A tryptophan, with its broad indole ring, stands at one edge of this binding site, beside a helical surface bearing methionines, a leucine and acidic side chains. The target is a response regulator from an Anaerolineae bacterium, possibly a single domain of it, and the binder is an 89-residue helical minibinder. All structures and outcomes here come from computation, with nothing measured at the bench.

Target sequence: METLKILVIDDDPMTCSLLETVLGMENFQTVSTSHIKNEDVLALLNQENPQLIILDYHLGGEETIADVKVIRADETWHTLPILMTSGIDYKQKCLDAGANGFVLKPFDWREIVDHVVKIRNDIIQQEV

Starting binder: MSRGMRILLDFVARMIKGVSREPDPERRREYLEALAQVYDLAISMGLNLPPVLAFARREVRKIKDRRVREAALAEVNRAEAAYRRALAQ

Modelled complex:
């Protein structure tokens, strides 16, 4: 029995509430925040120690692509699964920066769940 | 009560409070749309939705503003009909 901890970073409270509910119904643990304190994504990851992050493309009008690149360059966090979200189709830009997936808003909730489930299954297979 | 069911009931309670307390009609619509999305997802997951809708109906009946109460009840009725259609498959 494995509890996947998901960090949701989105400045829309309704989006956070929906993601927490949808993922919680699938028995995932979630924690959400509306911003990256001191613009230091690694400090947030060290604090929360998640197994996956769902990251909004814009936080307070600023792109988060730089945060993805910082994560990918980090010795500890470089393999962290990153699922990006946006109301505009930035899929290729997100994947090029190192994200594992992208979901366009308004969400297809099955698509979100499918991405997260696939990541959990990939983690389990790596232990074999 | 399962953890997933408790999470669903907690969400429903929070969204209905949002509908009840929000003076802006556009913001109230957002709460109702969130409820609709989660009801429909719960149906697709095969969750036991009737007790959740019974709870939702009880909470919605507490709303004092008639127009707001009627809009919230309409969403409960829509979700119940969707649930019955899913069972007929």
């Amino acid at each position: 029995m494995e509890t996947l901890k998901i960090l949701v970073i989105d400045d829309d409270p309704m989006t956070c509430s929906l993601l927490e509910t949808v993922l919680g119904m699938e028995n995932f643990q979630t924690v959400s925040t509306s911003h990256i304190k001191n613009e230091d994504v690694l400090a947030l990851l060290n604090q929360e120690n998640p197994q996956l992050i769902i990251l909004d493309y814009h936080l307070g009008g600023e792109e988060t692509i730089a945060d993805v690149k910082v994560i990918r360059a980090d010795e500890t966090w470089h393999t962290l699964p990153i699922l990006m979200t946006s109301g505009i189709d930035y899929k290729q830009k997100c994947l090029d920066a190192g994200a594992n997936g992208f979901v366009l808003k308004p969400f297809d909730w099955r698509e979100i769940v499918d991405h997260v489930v696939k990541i959990r299954n990939d983690i389990i297979q790596q232990e074999v | 009560m399962s953890r997933g069911m408790r999470i669903l009931l907690d969400f429903v309670a929070r969204m209905i409070k949002g509908v009840s307390r929000e003076p802006d009609p556009e913001r109230r619509r957002e709460y109702l749309e969130a409820l609709a999305q989660v009801y429909d997802l719960a149906i697709s997951m095969g969750l036991n939705l009737p007790p959740v809708l019974a709870f939702a109906r009880r909470e919605v009946r507490k709303i004092k503003d008639r127009r707001v109460r009627e809009a919230a009840l309409a969403e409960v009725n829509r979700a119940e009909a969707a649930y019955r259609r899913a069972l007929a498959q």

Each mutant is made from the best design so far, the incumbent, and compared with it.

## Arg78 to Lys

What happens when Arg78, in the binder's fourth helix, becomes Lys? The mutant ranks worse and is set aside. Both side chains are positive and neither keeps steady contact with the target, so the contacts leave this loss unexplained.

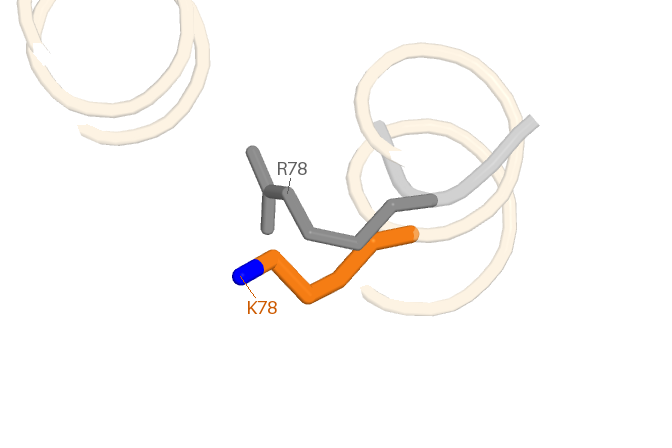
Arg78 to Lys, with no target residue near enough to draw; close-ups show the old side chain in gray, the new in orange and target residues in blue. These views use one predicted model apiece and draw its polar contacts as dashes; the text counts only contacts that most of the models share.

## Phe11 to Asp

Can Asp stand in for Phe11 in the binder's first helix? The mutation is predicted to be severely damaging. The ring rests against the target's Leu18 and Thr21, whereas the mutant cannot be placed on the target with confidence. A short, charged side chain probably suits this largely nonpolar patch poorly.

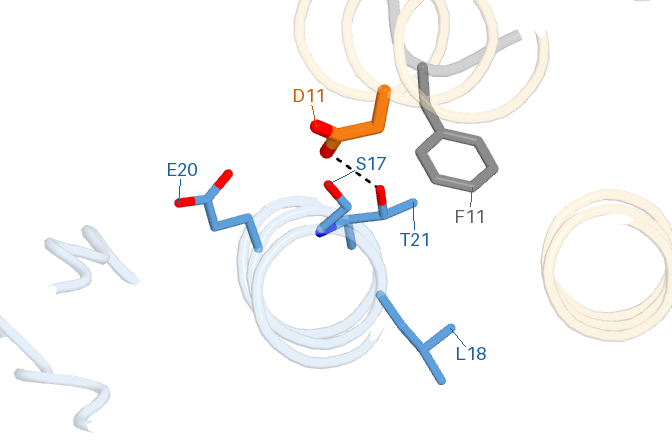
Phe11 to Asp, with the target's Ser17, Leu18, Glu20 and Thr21.

## Phe11 to Met

What if binder Phe11 becomes Met, which is also hydrophobic? This mutant ranks far worse, again without a reliable bound arrangement. Hydrophobicity alone seems insufficient over the target's Leu18 and Thr21, which may need the ring's breadth and rigidity.

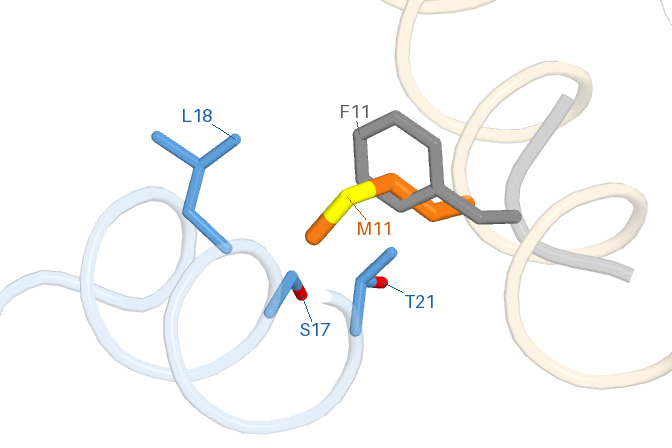
Phe11 to Met, beside the target's Ser17, Leu18 and Thr21.

## Leu8 to Trp

How does Trp fare in place of Leu8, also in the binder's first helix? It is predicted to bind far more weakly. Leucine lies against the target's Met25, but with tryptophan no convincing complex emerges. The indole may be too bulky for the space.

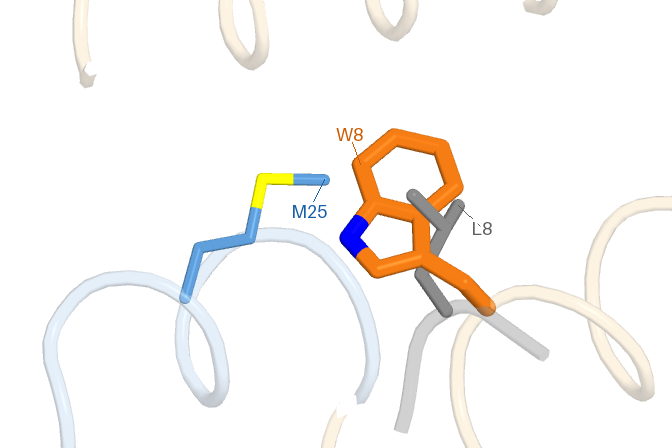
Leu8 to Trp, next to the target's Met25.

## Arg14 to Gln

Does it matter if Arg14, further along that binder helix, becomes Gln? The mutant ranks far worse. Both residues hydrogen-bond to the target's Ser17, so that bond cannot explain the difference. Losing a positive charge near the target's Glu20 is a possible cause.

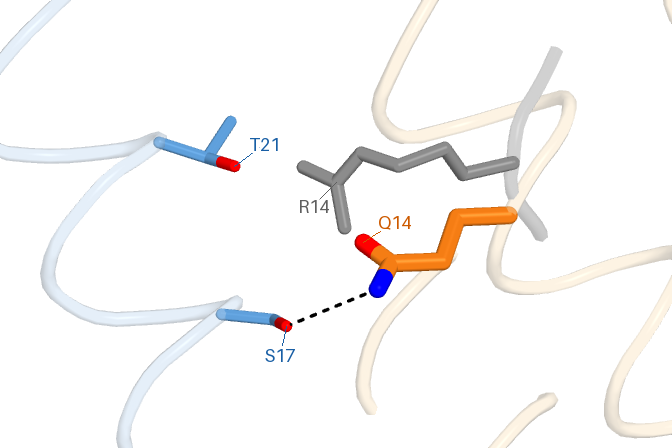
Arg14 to Gln, with the target's Ser17 and Thr21.

## Ala34 to Ile

What comes of changing Ala34 to Ile in the binder's second helix? Predicted binding is much weaker. Ile still touches the target's Met14 and Leu18, and binder Ile7 gains Met25. However, binder Phe11 loses Leu18, Met15 loses Met14, and Gln37 loses its hydrogen bond to Trp109. The branched side chain may wedge the surfaces apart.

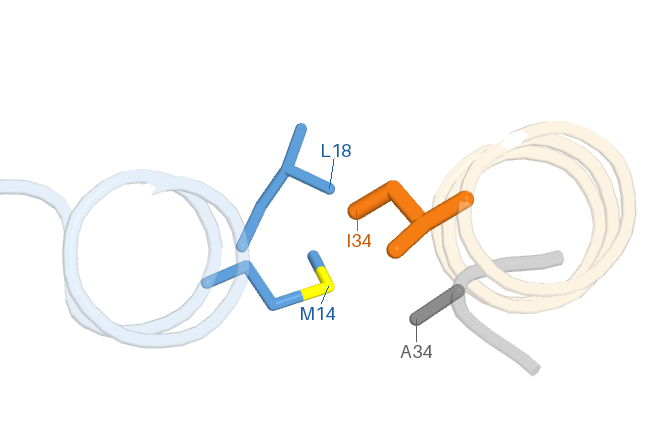
Ala34 to Ile, against the target's Met14 and Leu18.

## Val38 to Leu

And if binder Val38, one turn on, becomes Leu? The mutation is predicted to be very damaging. Valine meets the target's Thr21 and Met25, while leucine meets Thr21 and Leu18. Binder Leu41 and Met45 also come away from Met25, and Met45 from Glu26, suggesting that the longer side chain disturbs how the helix sits.

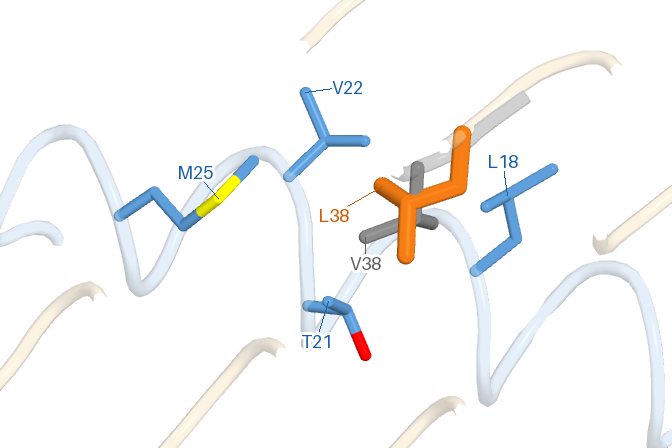
Val38 to Leu, among the target's Leu18, Thr21, Val22 and Met25.

## Leu47 to Ala

What does changing Leu47 to Ala do in a binder loop? The mutant ranks better and becomes the incumbent. Leucine only grazes the target's Met25, and alanine makes no lasting contact.

Elsewhere, binder Ile7 reaches Met25, while Arg14 and Arg27 form salt bridges with the target's Glu20 and Asp12, respectively. Binder Arg14 gives up its hydrogen bond to Ser17, Gln37 its bond to Trp109, and Ala34 its contact with Leu18. The benefit is probably indirect, through a resettling of the binder.

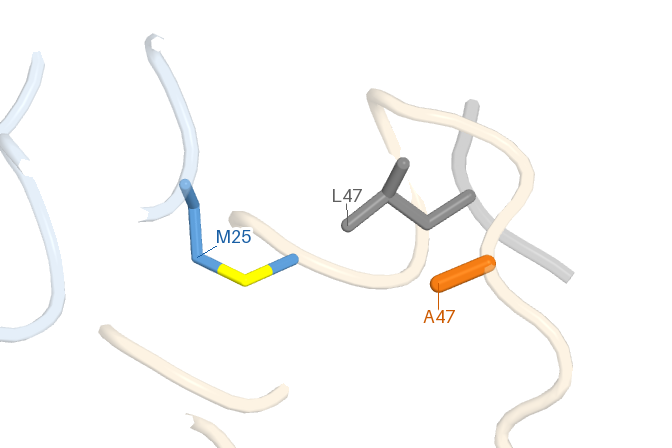
Leu47 to Ala, near the target's Met25.

## Gly4 to Lys

How does the design respond when Gly4, early in the binder's first helix, becomes Lys? It is predicted to bind more tightly, so Lys4 joins Ala47 in the incumbent. Glycine scarcely reaches the target's Met25, but lysine lies against it. Binder Arg14 also regains Ser17, and Ala34 regains Leu18. Lysine's hydrocarbon stem plausibly covers the methionine, and it favors a helix more than glycine does.

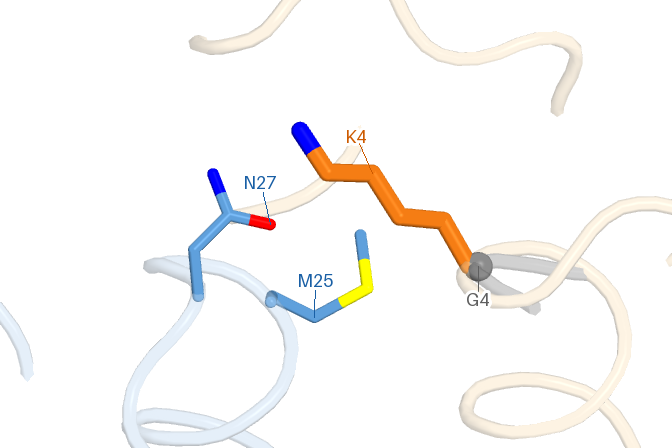
Gly4 to Lys, with the target's Met25 and Asn27.

## Asp24 to Arg

Does reversing a charge, Asp24 to Arg, matter in a binder loop? The ranking is about the same, and the incumbent stays. Neither residue steadily touches the target, which may explain the indifference. Binder Arg14 loses its hydrogen bond to Ser17 without evident cost.

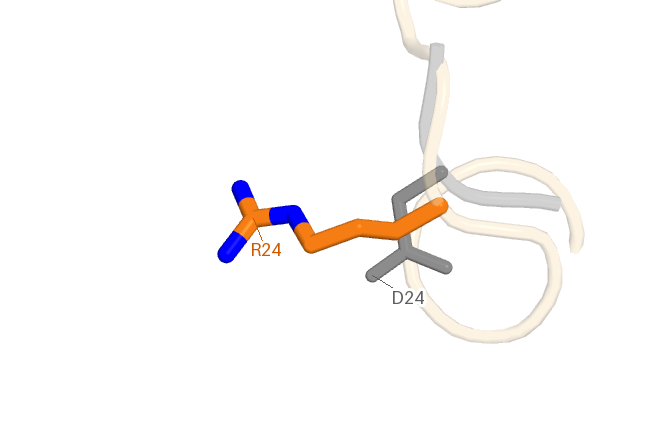
Asp24 to Arg, with no target residue close enough to show.

## Arg3 to Ser

What follows when Arg3, in the binder's first helix, becomes Ser? The mutation is predicted to be tolerated, without displacing the incumbent. Arginine hydrogen-bonds to the target's Asn27 and the backbone of Gly24, while serine holds no steady contact. A new hydrogen bond from binder Lys4 to the backbone of Met25 may compensate.

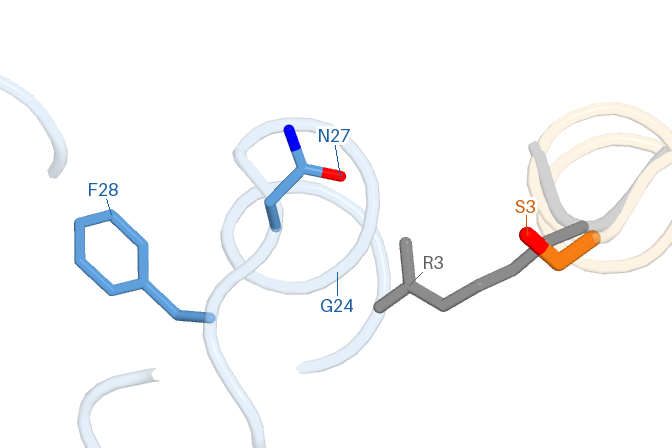
Arg3 to Ser, near the target's Gly24, Asn27 and Phe28.

## Arg14 to Lys

Can Lys take over from binder Arg14? The two rank about equally, and Arg is kept. Lysine only brushes the target's Ser17, where arginine makes a hydrogen bond. Since Gln kept that bond and fared badly, positive charge appears to matter more, although Gln was tested in an earlier incumbent.

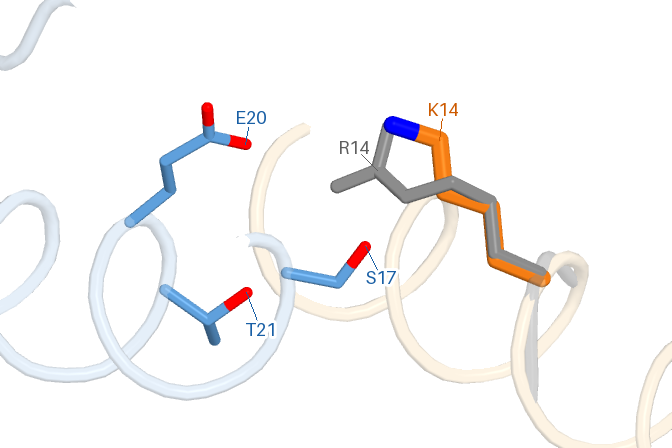
Arg14 to Lys, with the target's Ser17, Glu20 and Thr21.

## Leu41 to Asp

What is the effect of Leu41 to Asp in the binder's second helix? The mutant is predicted to bind much more weakly. Leucine nestles among the target's Val22, Met25 and Trp109, whereas aspartate keeps only Trp109 and sits near the negative Glu26. Binder Ala34 also loses Leu18, and Ser44 loses Trp109. Lost hydrophobic packing and charge repulsion probably both contribute.

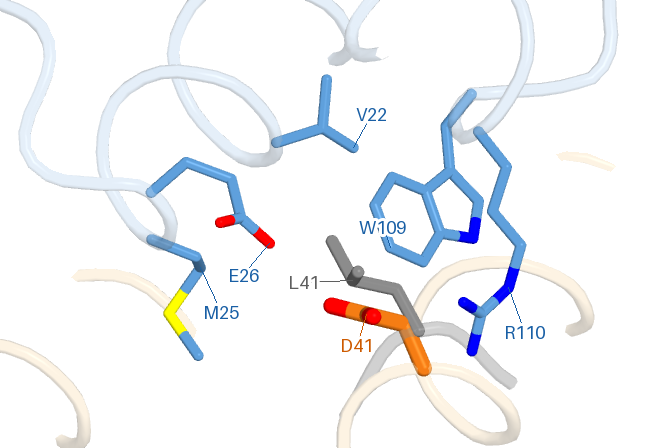
Leu41 to Asp, among the target's Val22, Met25, Glu26, Trp109 and Arg110.

## Met45 to Arg

How about Met45 to Arg, a turn further along the same binder helix? This is predicted to be advantageous, and Arg45 is carried forward. Methionine touches the target's Met25, while arginine forms a salt bridge with Glu26 and leans on Trp109. A long, positive side chain seems well matched to an acid beside an aromatic ring. Binder Lys4 also gains a hydrogen bond to the backbone of Met25, while Arg3 loses its bond to Asn27.

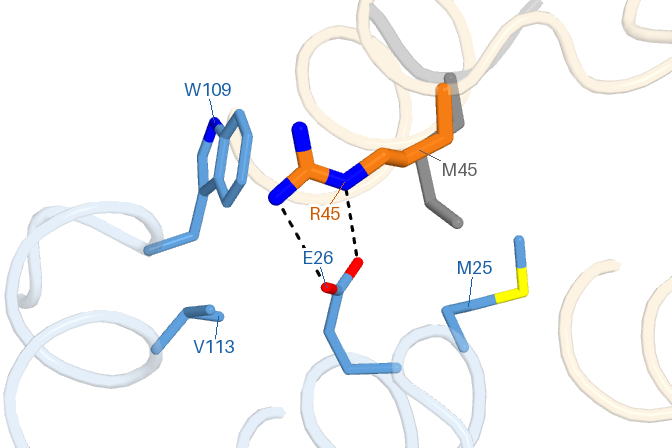
Met45 to Arg, with the target's Met25, Glu26, Trp109 and Val113.

## Tyr31 to Leu

What changes if Tyr31, in the binder's second helix, becomes Leu? The ranking hardly moves, so Tyr remains. Both side chains rest on the target's Met14, which apparently accepts an aliphatic partner as readily as an aromatic one.

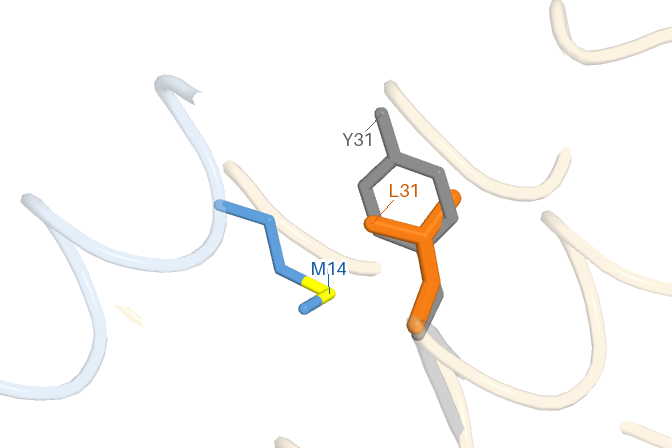
Tyr31 to Leu, beside the target's Met14.

## Leu8 to Ile

What of exchanging binder Leu8 for its isomer, Ile? The swap is predicted to be tolerated, and the incumbent stands. Ile keeps the contact with the target's Met25, though binder Ile7 loses its own. Together with the Trp result, this suggests that size matters more here than branching.

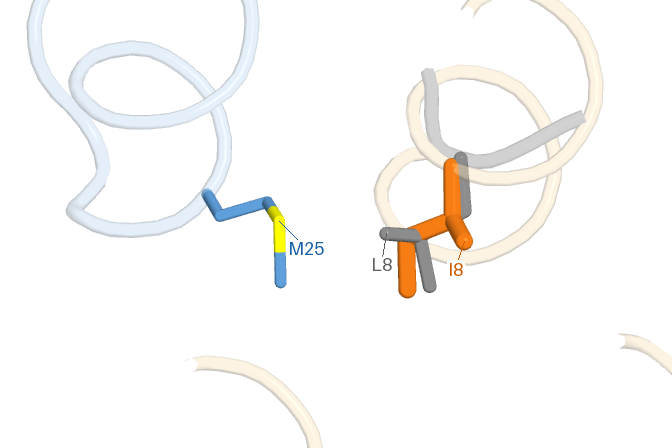
Leu8 to Ile, against the target's Met25.

## What the target wants

The best design combines Gly4 to Lys, Met45 to Arg and Leu47 to Ala. It ranks far better than the start, and its interface is predicted with confidence.

Final binder: MSRKMRILLDFVARMIKGVSREPDPERRREYLEALAQVYDLAISRGANLPPVLAFARREVRKIKDRRVREAALAEVNRAEAAYRRALAQ

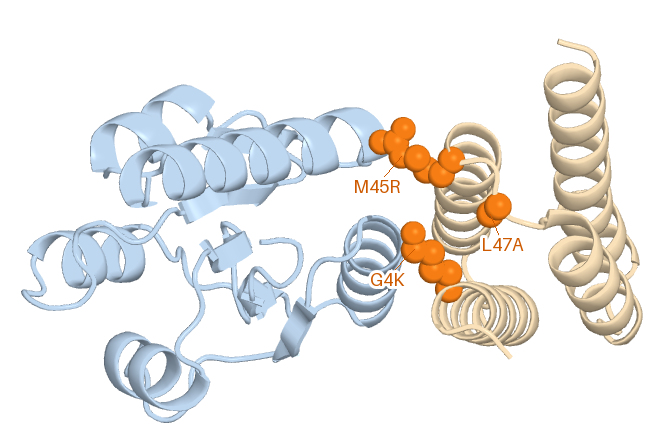
The final complex, with the target in pale blue, the binder in pale orange and side chains that differ from the start as orange spheres.

The predictions favor a closely fitted hydrophobic core from the binder's first two helices. Phe11 covers the target's Leu18 and Thr21, Leu41 meets Val22, Met25 and Trp109, and Leu or Ile at binder position 8 rests on Met25. Binder positions 34 and 38 do best with the compact Ala and Val, while position 31 accepts Tyr or Leu against the target's Met14.

Around this core, they favor long, positive binder side chains: Lys4 over the target's Met25, Arg or Lys at position 14 near Glu20, and Arg45 by Glu26 and Trp109. Ala is preferred to Leu at binder position 47, and Arg to Lys at 78, while positions 3 and 24 look permissive.

On the binder, the predictions argue against acids at positions 11 and 41, losing the ring at 11 or the charge at 14, and extra bulk at 8, 34 or 38.